Biochemist: The target is acyl carrier protein from Enterobacterales: MDEVKDKVVGILVGNFGLNEEKVKENNDLESLGVDSIITIEIQLDLERAFNIKIPDGDILTNFTVLDISTYIKNKG
The starting nanobody, numbered sequentially, is: QVQLQESGGGLVQAGGSLRLSCAASAAISRIYALGWYRQAPGKERAAAAAAIDGYPPIAADSVKGRFTISRDNAKNTVYLQMNSLKPEDTAVYYCAARLSRRNLGLYWGQGTQVTVSS

Computed backbone of the complex, before any changes:
Amino acid sequence: MDEVKDKVVGILVGNFGLNEEKVKENNDLESLGVDSIITIEIQLDLERAFNIKIPDGDILTNFTVLDISTYIKNKG
Amino acid sequence: QVQLQESGGGLVQAGGSLRLSCAASAAISRIYALGWYRQAPGKERAAAAAAIDGYPPIAADSVKGRFTISRDNAKNTVYLQMNSLKPEDTAVYYCAARLSRRNLGLYWGQGTQVTVSS
């Protein structure tokens, strides 16, 4: 059970309306319609949800949900 | 639906300043995000700055400290103050609006040309 990944999926789908199947299939953020400004929104939501700090630009548009999950786990 | 109209573009020497304006047909207090994108010749359109409800102002690294985005809700207008302009800032600048957080679709203005000479 990957609780970090599940929480990230919930944020991407629930908060941003991204397609759940494409997120779970590890499509990158750019292919889901996320640009560099939206990645900052995502970073701020992740900071709040996981109580961490994410410098602007650390999460890139070529990240997948697995890349984001790995990033968060390494912060923690 | 929202219509956006940019103004304020033009020719400016390097080191100079310009202020772009974007007038919206709907109350911008009801728009989730308003931003500025730019497209330089031969390049893809890229985000420059955004004002997002509930977030501090956002700016791309290439323009941080030089570009400032602001809203005037009474005038239904968003502004981009561009200082210390460089030739690489030459682009068509587009205003864009996102009506809700869960819909990533953007409404686009027609664009305004900014040209920075060396």
């Amino acid at each position: 059970m990957d609780e970090v990944k599940d929480k990230v999926v919930g944020i991407l789908v629930g908060n941003f309306g991204l397609n759940e199947e494409k997120v779970k299939e590890n499509n990158d953020l750019e292919s889901l319609g996320v640009d560099s400004i939206i990645t900052i929104e995502i970073q701020l939501d992740l900071e709040r949800a996981f109580n961490i700090k994410i410098p602007d630009g650390d999460i890139l548009t070529n990240f997948t949900v697995l890349d984001i999950s790995t990033y968060i786990k390494n912060k923690g | 639906q929202v219509q956006l109209q940019e103004s304020g573009g033009g020719l400016v020497q390097a080191g100079g300043s310009l202020r772009l304006s974007c007038a919206a047909s709907a109350a911008i207090s009801r728009i989730y995000a308003l931003g500025w994108y730019r497209q330089a010749p031969g390049k893809e359109r890229a985000a420059a700055a955004a004002a997002i409800d509930g977030y501090p102002p956002i700016a791309a690294d290439s323009v941080k400290g030089r570009f400032t985005i602001s809203r005037d809700n009474a005038k239904n207008t968003v502004y981009l103050q561009m200082n210390s302009l460089k030739p690489e800032d030459t682009a068509v600048y587009y205003c864009a609006a996102r009506l809700s957080r869960r819909n990533l679709g953007l409404y686009w203005g027609q664009g305004t040309q900014v040209t920075v000479s060396s």

Structural biologist: All structures and effects on binding here come from a prediction model, not from laboratory measurement.

Biochemist: What does A33M/I52V do to the nanobody? A33 in CDR1 has no stable target contact, and I52 in CDR2 rests against target E41.

Structural biologist: The mutant comes out ahead in the prediction and becomes the parent sequence. M33 finds no steady partner, V52 still meets E41, and the binder's CDR3 loses contact with target G17 and V34. These contacts don't explain the gain, and neither change can be credited alone.

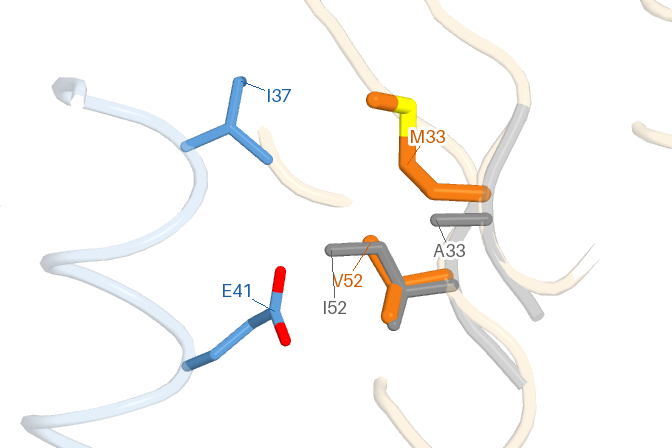
A33M/I52V near target I37 and E41, with old side chains gray, new ones orange and target residues blue. The close-ups each come from a single predicted structure, whose polar contacts are dashed; the text goes by what most predictions agree on, which may be fewer bonds.

Biochemist: And L104Y? This CDR3 leucine lies against target L18, G33 and I38.

Structural biologist: It is a poorer predicted binder, so leucine stays. Tyrosine keeps those partners, reaches target F16 and hydrogen-bonds to its backbone. Despite the added contacts, a large ring may suit this greasy patch less well.

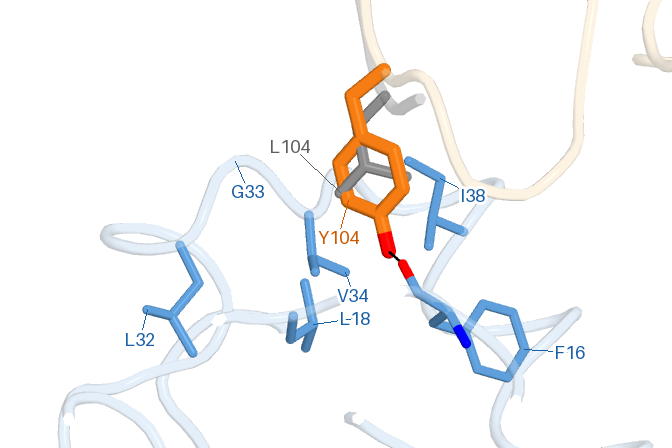
L104Y with target F16, L18, G33, V34 and I38.

Biochemist: What about L104W, replacing the same leucine?

Structural biologist: That falls behind the parent sequence in the prediction. The model cannot place the binder reliably, so there are no contacts to interpret, though tryptophan may simply be too bulky.

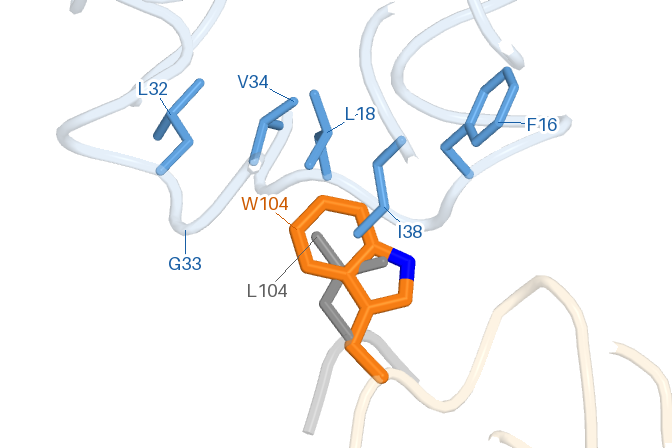
L104W with target F16, L18, G33, V34 and I38.

Biochemist: D53T changes a CDR2 residue with no lasting target contact. What happens?

Structural biologist: Predicted binding is essentially unchanged, and D53 is retained. Threonine also stays clear of the target, which probably explains the indifference, although binder L104 regains target V34.

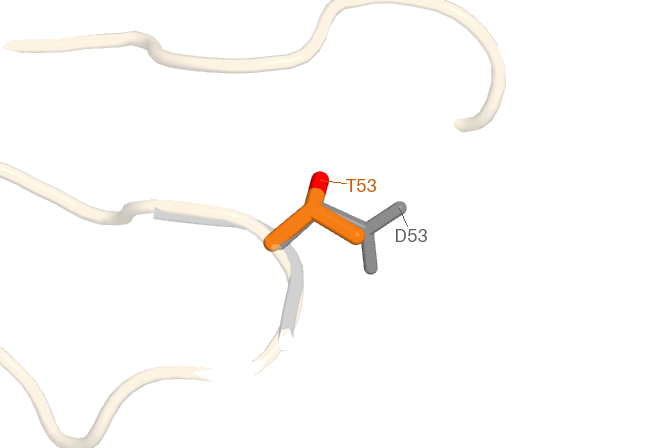
D53T, with no target residue close enough to draw.

Biochemist: Y55 in CDR2 touches target E41 and L44 and hydrogen-bonds to D45. How does Y55V fare?

Structural biologist: It is predicted to bind much more tightly, and is carried forward. Valine keeps only L44, while binder L104 picks up target V34. Perhaps a compact hydrophobic group lets the nanobody settle better against this helix, outweighing the lost hydrogen bond.

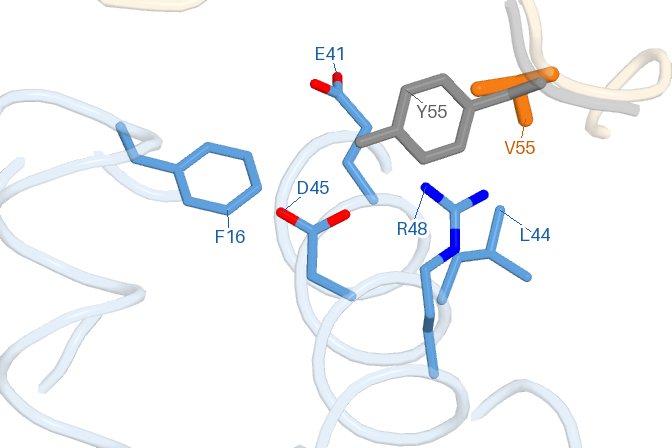
Y55V with target E41, L44, D45 and R48.

Biochemist: Take R101I/L106R, both in CDR3. R101 touches target F16 and forms a salt bridge with D45, while L106 only grazes D35.

Structural biologist: The pair comes out far behind in the prediction and is dropped. I101 keeps F16 but cannot pair with D45. R106 gains a salt bridge to target D35 and a hydrogen bond to the G33 backbone, while neighboring binder residues lose contacts. Losing the charge at 101 is a plausible cause, but the changes aren't separated.

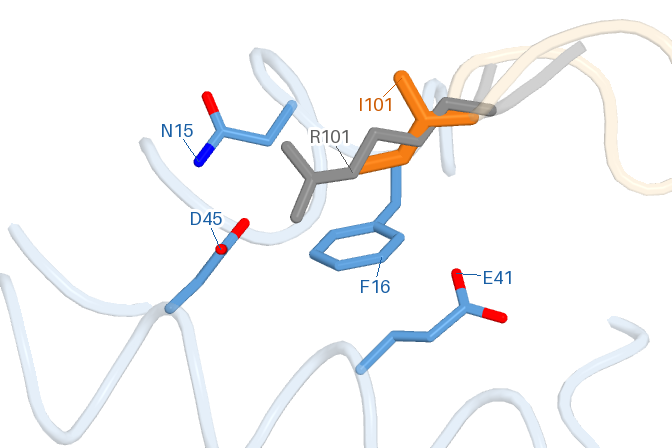
R101I with target N15, F16, E41 and D45.

Biochemist: Suppose that arginine alone changes, as R101Y?

Structural biologist: The mutant is a much poorer predicted binder. No trustworthy arrangement of the complex emerges. Tyrosine has no positive charge to offer target D45, which may be the trouble.

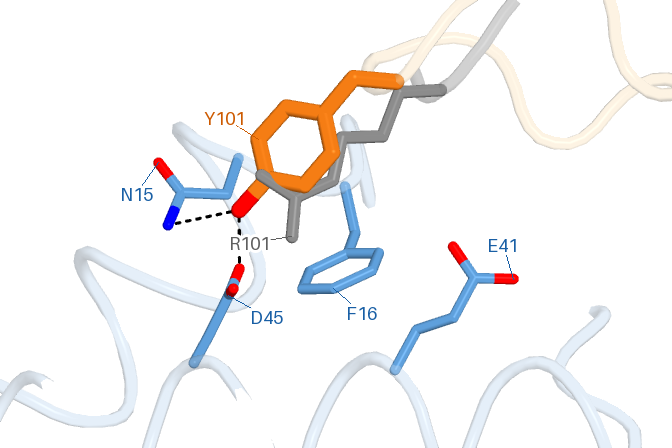
R101Y with target N15, F16, E41 and D45.

Biochemist: What of Y32D/L104P? Y32 in CDR1 leans on target E41 and hydrogen-bonds to it, and L104 now covers target L18, G33, V34 and I38.

Structural biologist: Predicted binding is far weaker, and both changes are discarded. The binder's position is too uncertain to read contacts. Aspartate could repel E41, and proline could distort CDR3; either or both might be responsible.

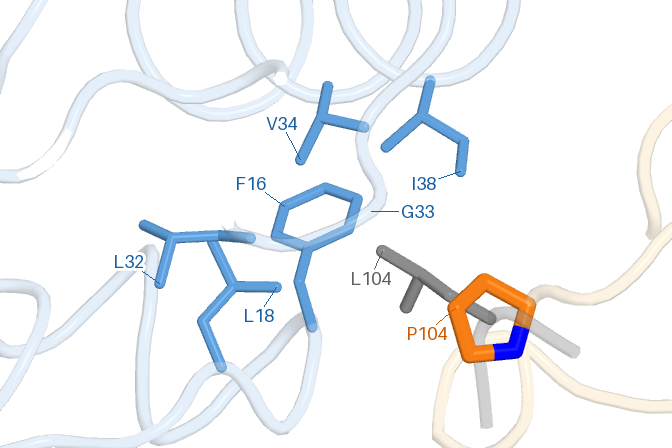
L104P with target F16, L18, G33, V34 and I38.

Biochemist: How about R101K, again at the arginine meeting target F16 and D45?

Structural biologist: This is a better predicted binder and takes over as the parent sequence. Lysine keeps both the F16 contact and the D45 salt bridge, although binder R102 loses F16. Its slimmer charged tip may fit more comfortably, but the contacts show no clear advantage.

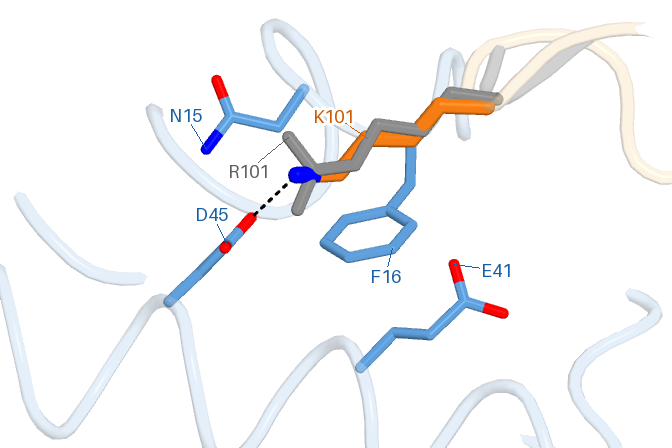
R101K with target N15, F16, E41 and D45.

Biochemist: What does L106F do, where leucine just brushes target D35?

Structural biologist: It is predicted to bind more weakly, so L106 remains. Phenylalanine reaches target I38, but binder L104 loses target V34. The ring may nudge the loop away from its preferred seat.

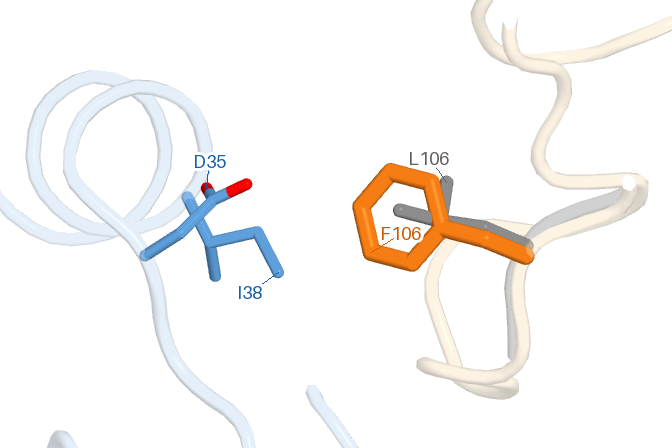
L106F with target D35 and I38.

Biochemist: R102 in CDR3 hydrogen-bonds to the backbone of target G14. What happens with R102Y?

Structural biologist: The prediction puts it far behind. Tyrosine merely skims target G14 through G17, the hydrogen bond disappears, and binder L104 loses V34. Arginine probably anchors the loop by reaching an exposed backbone carbonyl near the helix end.

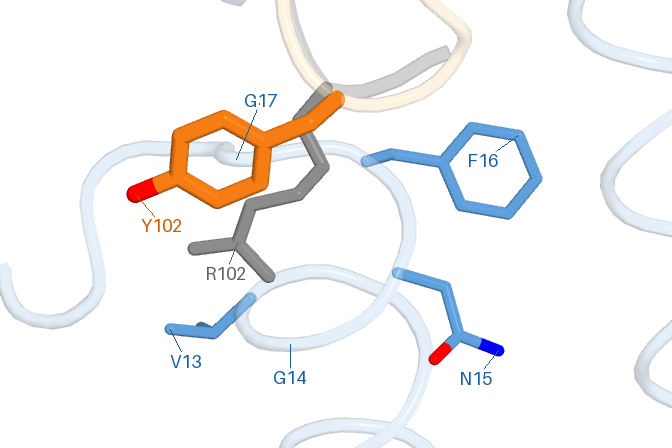
R102Y with target V13, G14, N15, F16 and G17.

Biochemist: And R98S? This CDR3 arginine lies along target I38 and forms a salt bridge with E41.

Structural biologist: It is predicted to bind much more weakly, and the model settles on no dependable binding geometry. Serine presumably lacks both the length to cover I38 and the charge to pair with E41.

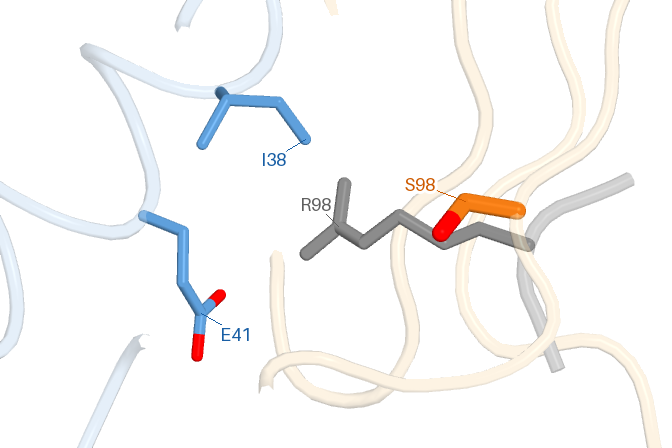
R98S with target I38 and E41.

Biochemist: What about R98Q, putting a longer polar residue at the same site?

Structural biologist: That too is a far poorer predicted binder, so R98 stays. Placement is again uncertain. Since neither neutral replacement works, arginine's charge and reach toward target E41 seem important.

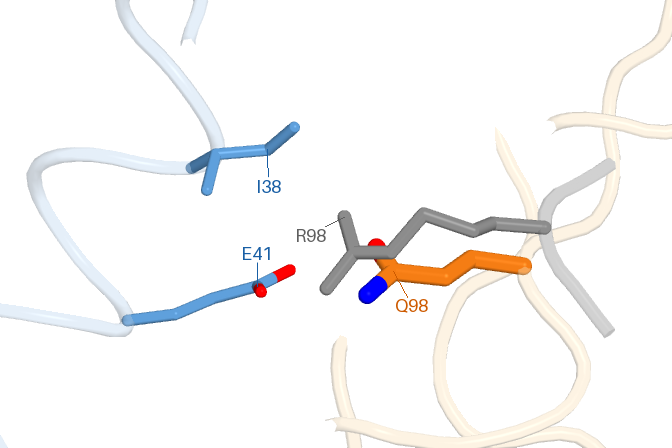
R98Q with target I38 and E41.

Biochemist: Y32I replaces the tyrosine that touches and hydrogen-bonds to target E41. How does it compare?

Structural biologist: It comes out behind in the prediction and isn't kept. Isoleucine makes no steady target contact, and new CDR3 contacts with target N15 and F16 don't compensate. Tyrosine's length and hydroxyl likely let it engage E41.

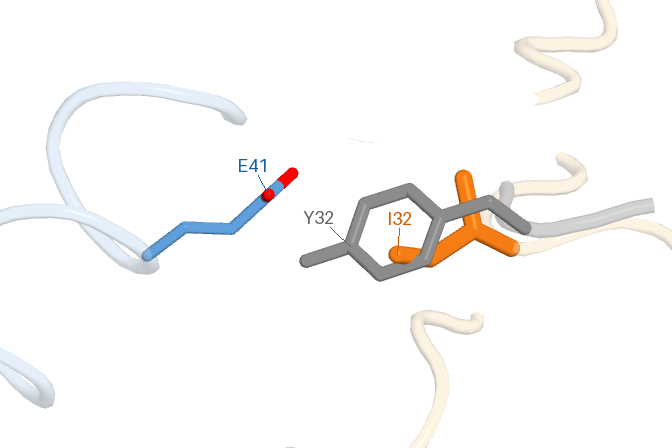
Y32I with target E41.

Biochemist: Consider I28V/K101R. I28 in CDR1 has no persistent target contact, and K101 meets target F16 and D45.

Structural biologist: Predicted binding is weaker, leaving the parent sequence in place. V28 also stays off the target. R101 keeps lysine's partners but sits near the positive target R48, so repulsion may contribute. That agrees with the earlier preference for lysine, though I28V could play a part.

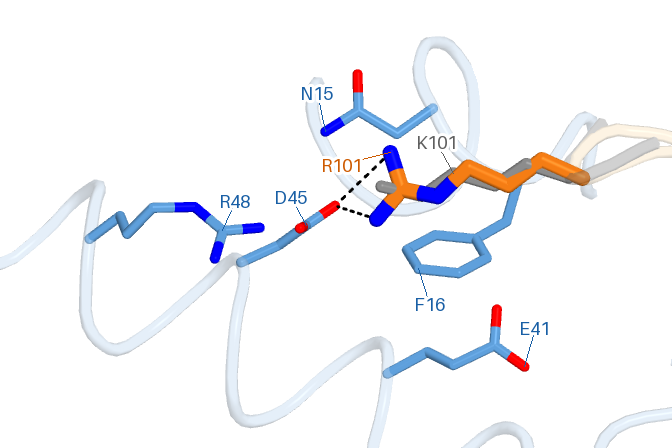
K101R with target N15, F16, E41, D45 and R48.

Biochemist: And V52I/K101R? V52 rests on target E41, with K101 as before.

Structural biologist: This mutant lands far behind in the prediction and is set aside. I52 still touches E41, while R101 forms salt bridges with target E41 and D45 but again approaches R48. The larger drop than with I28V/K101R hints that valine is preferable at 52, though the contacts don't show why.

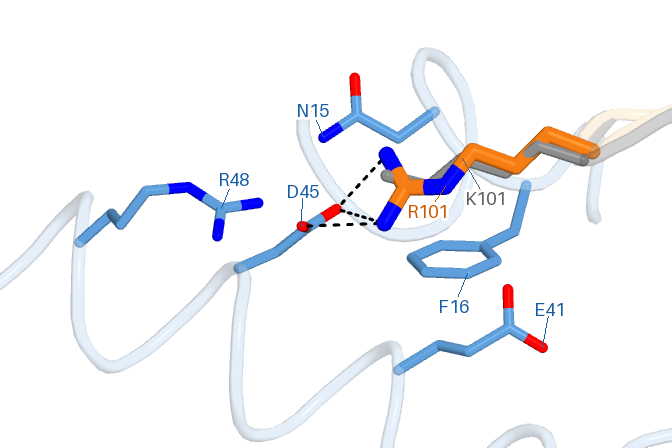
K101R with target N15, F16, E41, D45 and R48.

Biochemist: What does K101M do to the position that touches target F16 and pairs with D45?

Structural biologist: It gives a much poorer predicted binder, so lysine stays. Methionine contacts target N15 and F16 but forms no salt bridge. Because it resembles lysine in shape, this is the clearest suggestion that the positive charge matters.

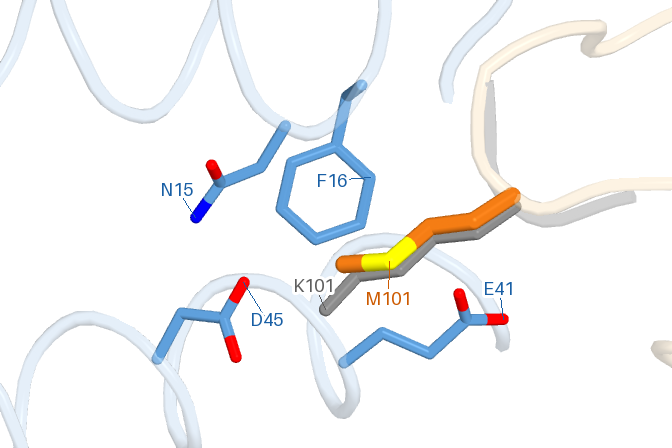
K101M with target N15, F16, E41 and D45.

Biochemist: Which design is best overall?

Structural biologist: The one carrying A33M/I52V/Y55V/R101K, which is predicted to bind far more tightly than the start and has a confidently modelled interface. Its sequence is: QVQLQESGGGLVQAGGSLRLSCAASAAISRIYMLGWYRQAPGKERAAAAAAVDGVPPIAADSVKGRFTISRDNAKNTVYLQMNSLKPEDTAVYYCAARLSKRNLGLYWGQGTQVTVSS

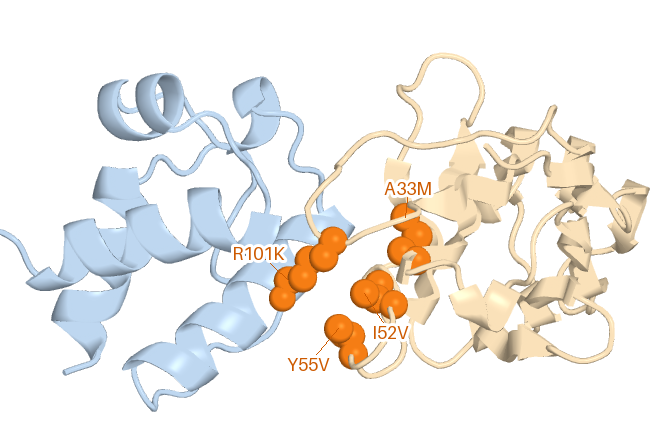
The whole final complex, target pale blue and binder pale orange, with changed side chains as orange spheres.

Biochemist: So what does this target want from a binder?

Structural biologist: The predictions favor positive and hydrogen-bonding groups facing its acidic helix: binder R98 and Y32 at target E41, and a positive residue at 101, preferably lysine, at D45. They also favor R102 reaching the target's G14 backbone.

Hydrophobic contacts appear to work best with modest side chains: binder L104 against target F16, L18, G33, V34 and I38, V55 against L44, and tentatively V52 beside E41. Binder A47, A50 and I58 meet target I37, Y37 hydrogen-bonds to D35, and K64 pairs with D56, but those positions are untested.

The predictions argue against neutral replacements at binder 98, 101 and 102, giving up tyrosine at 32, and aromatic rings at 55, 104 and 106, even where a ring adds contacts.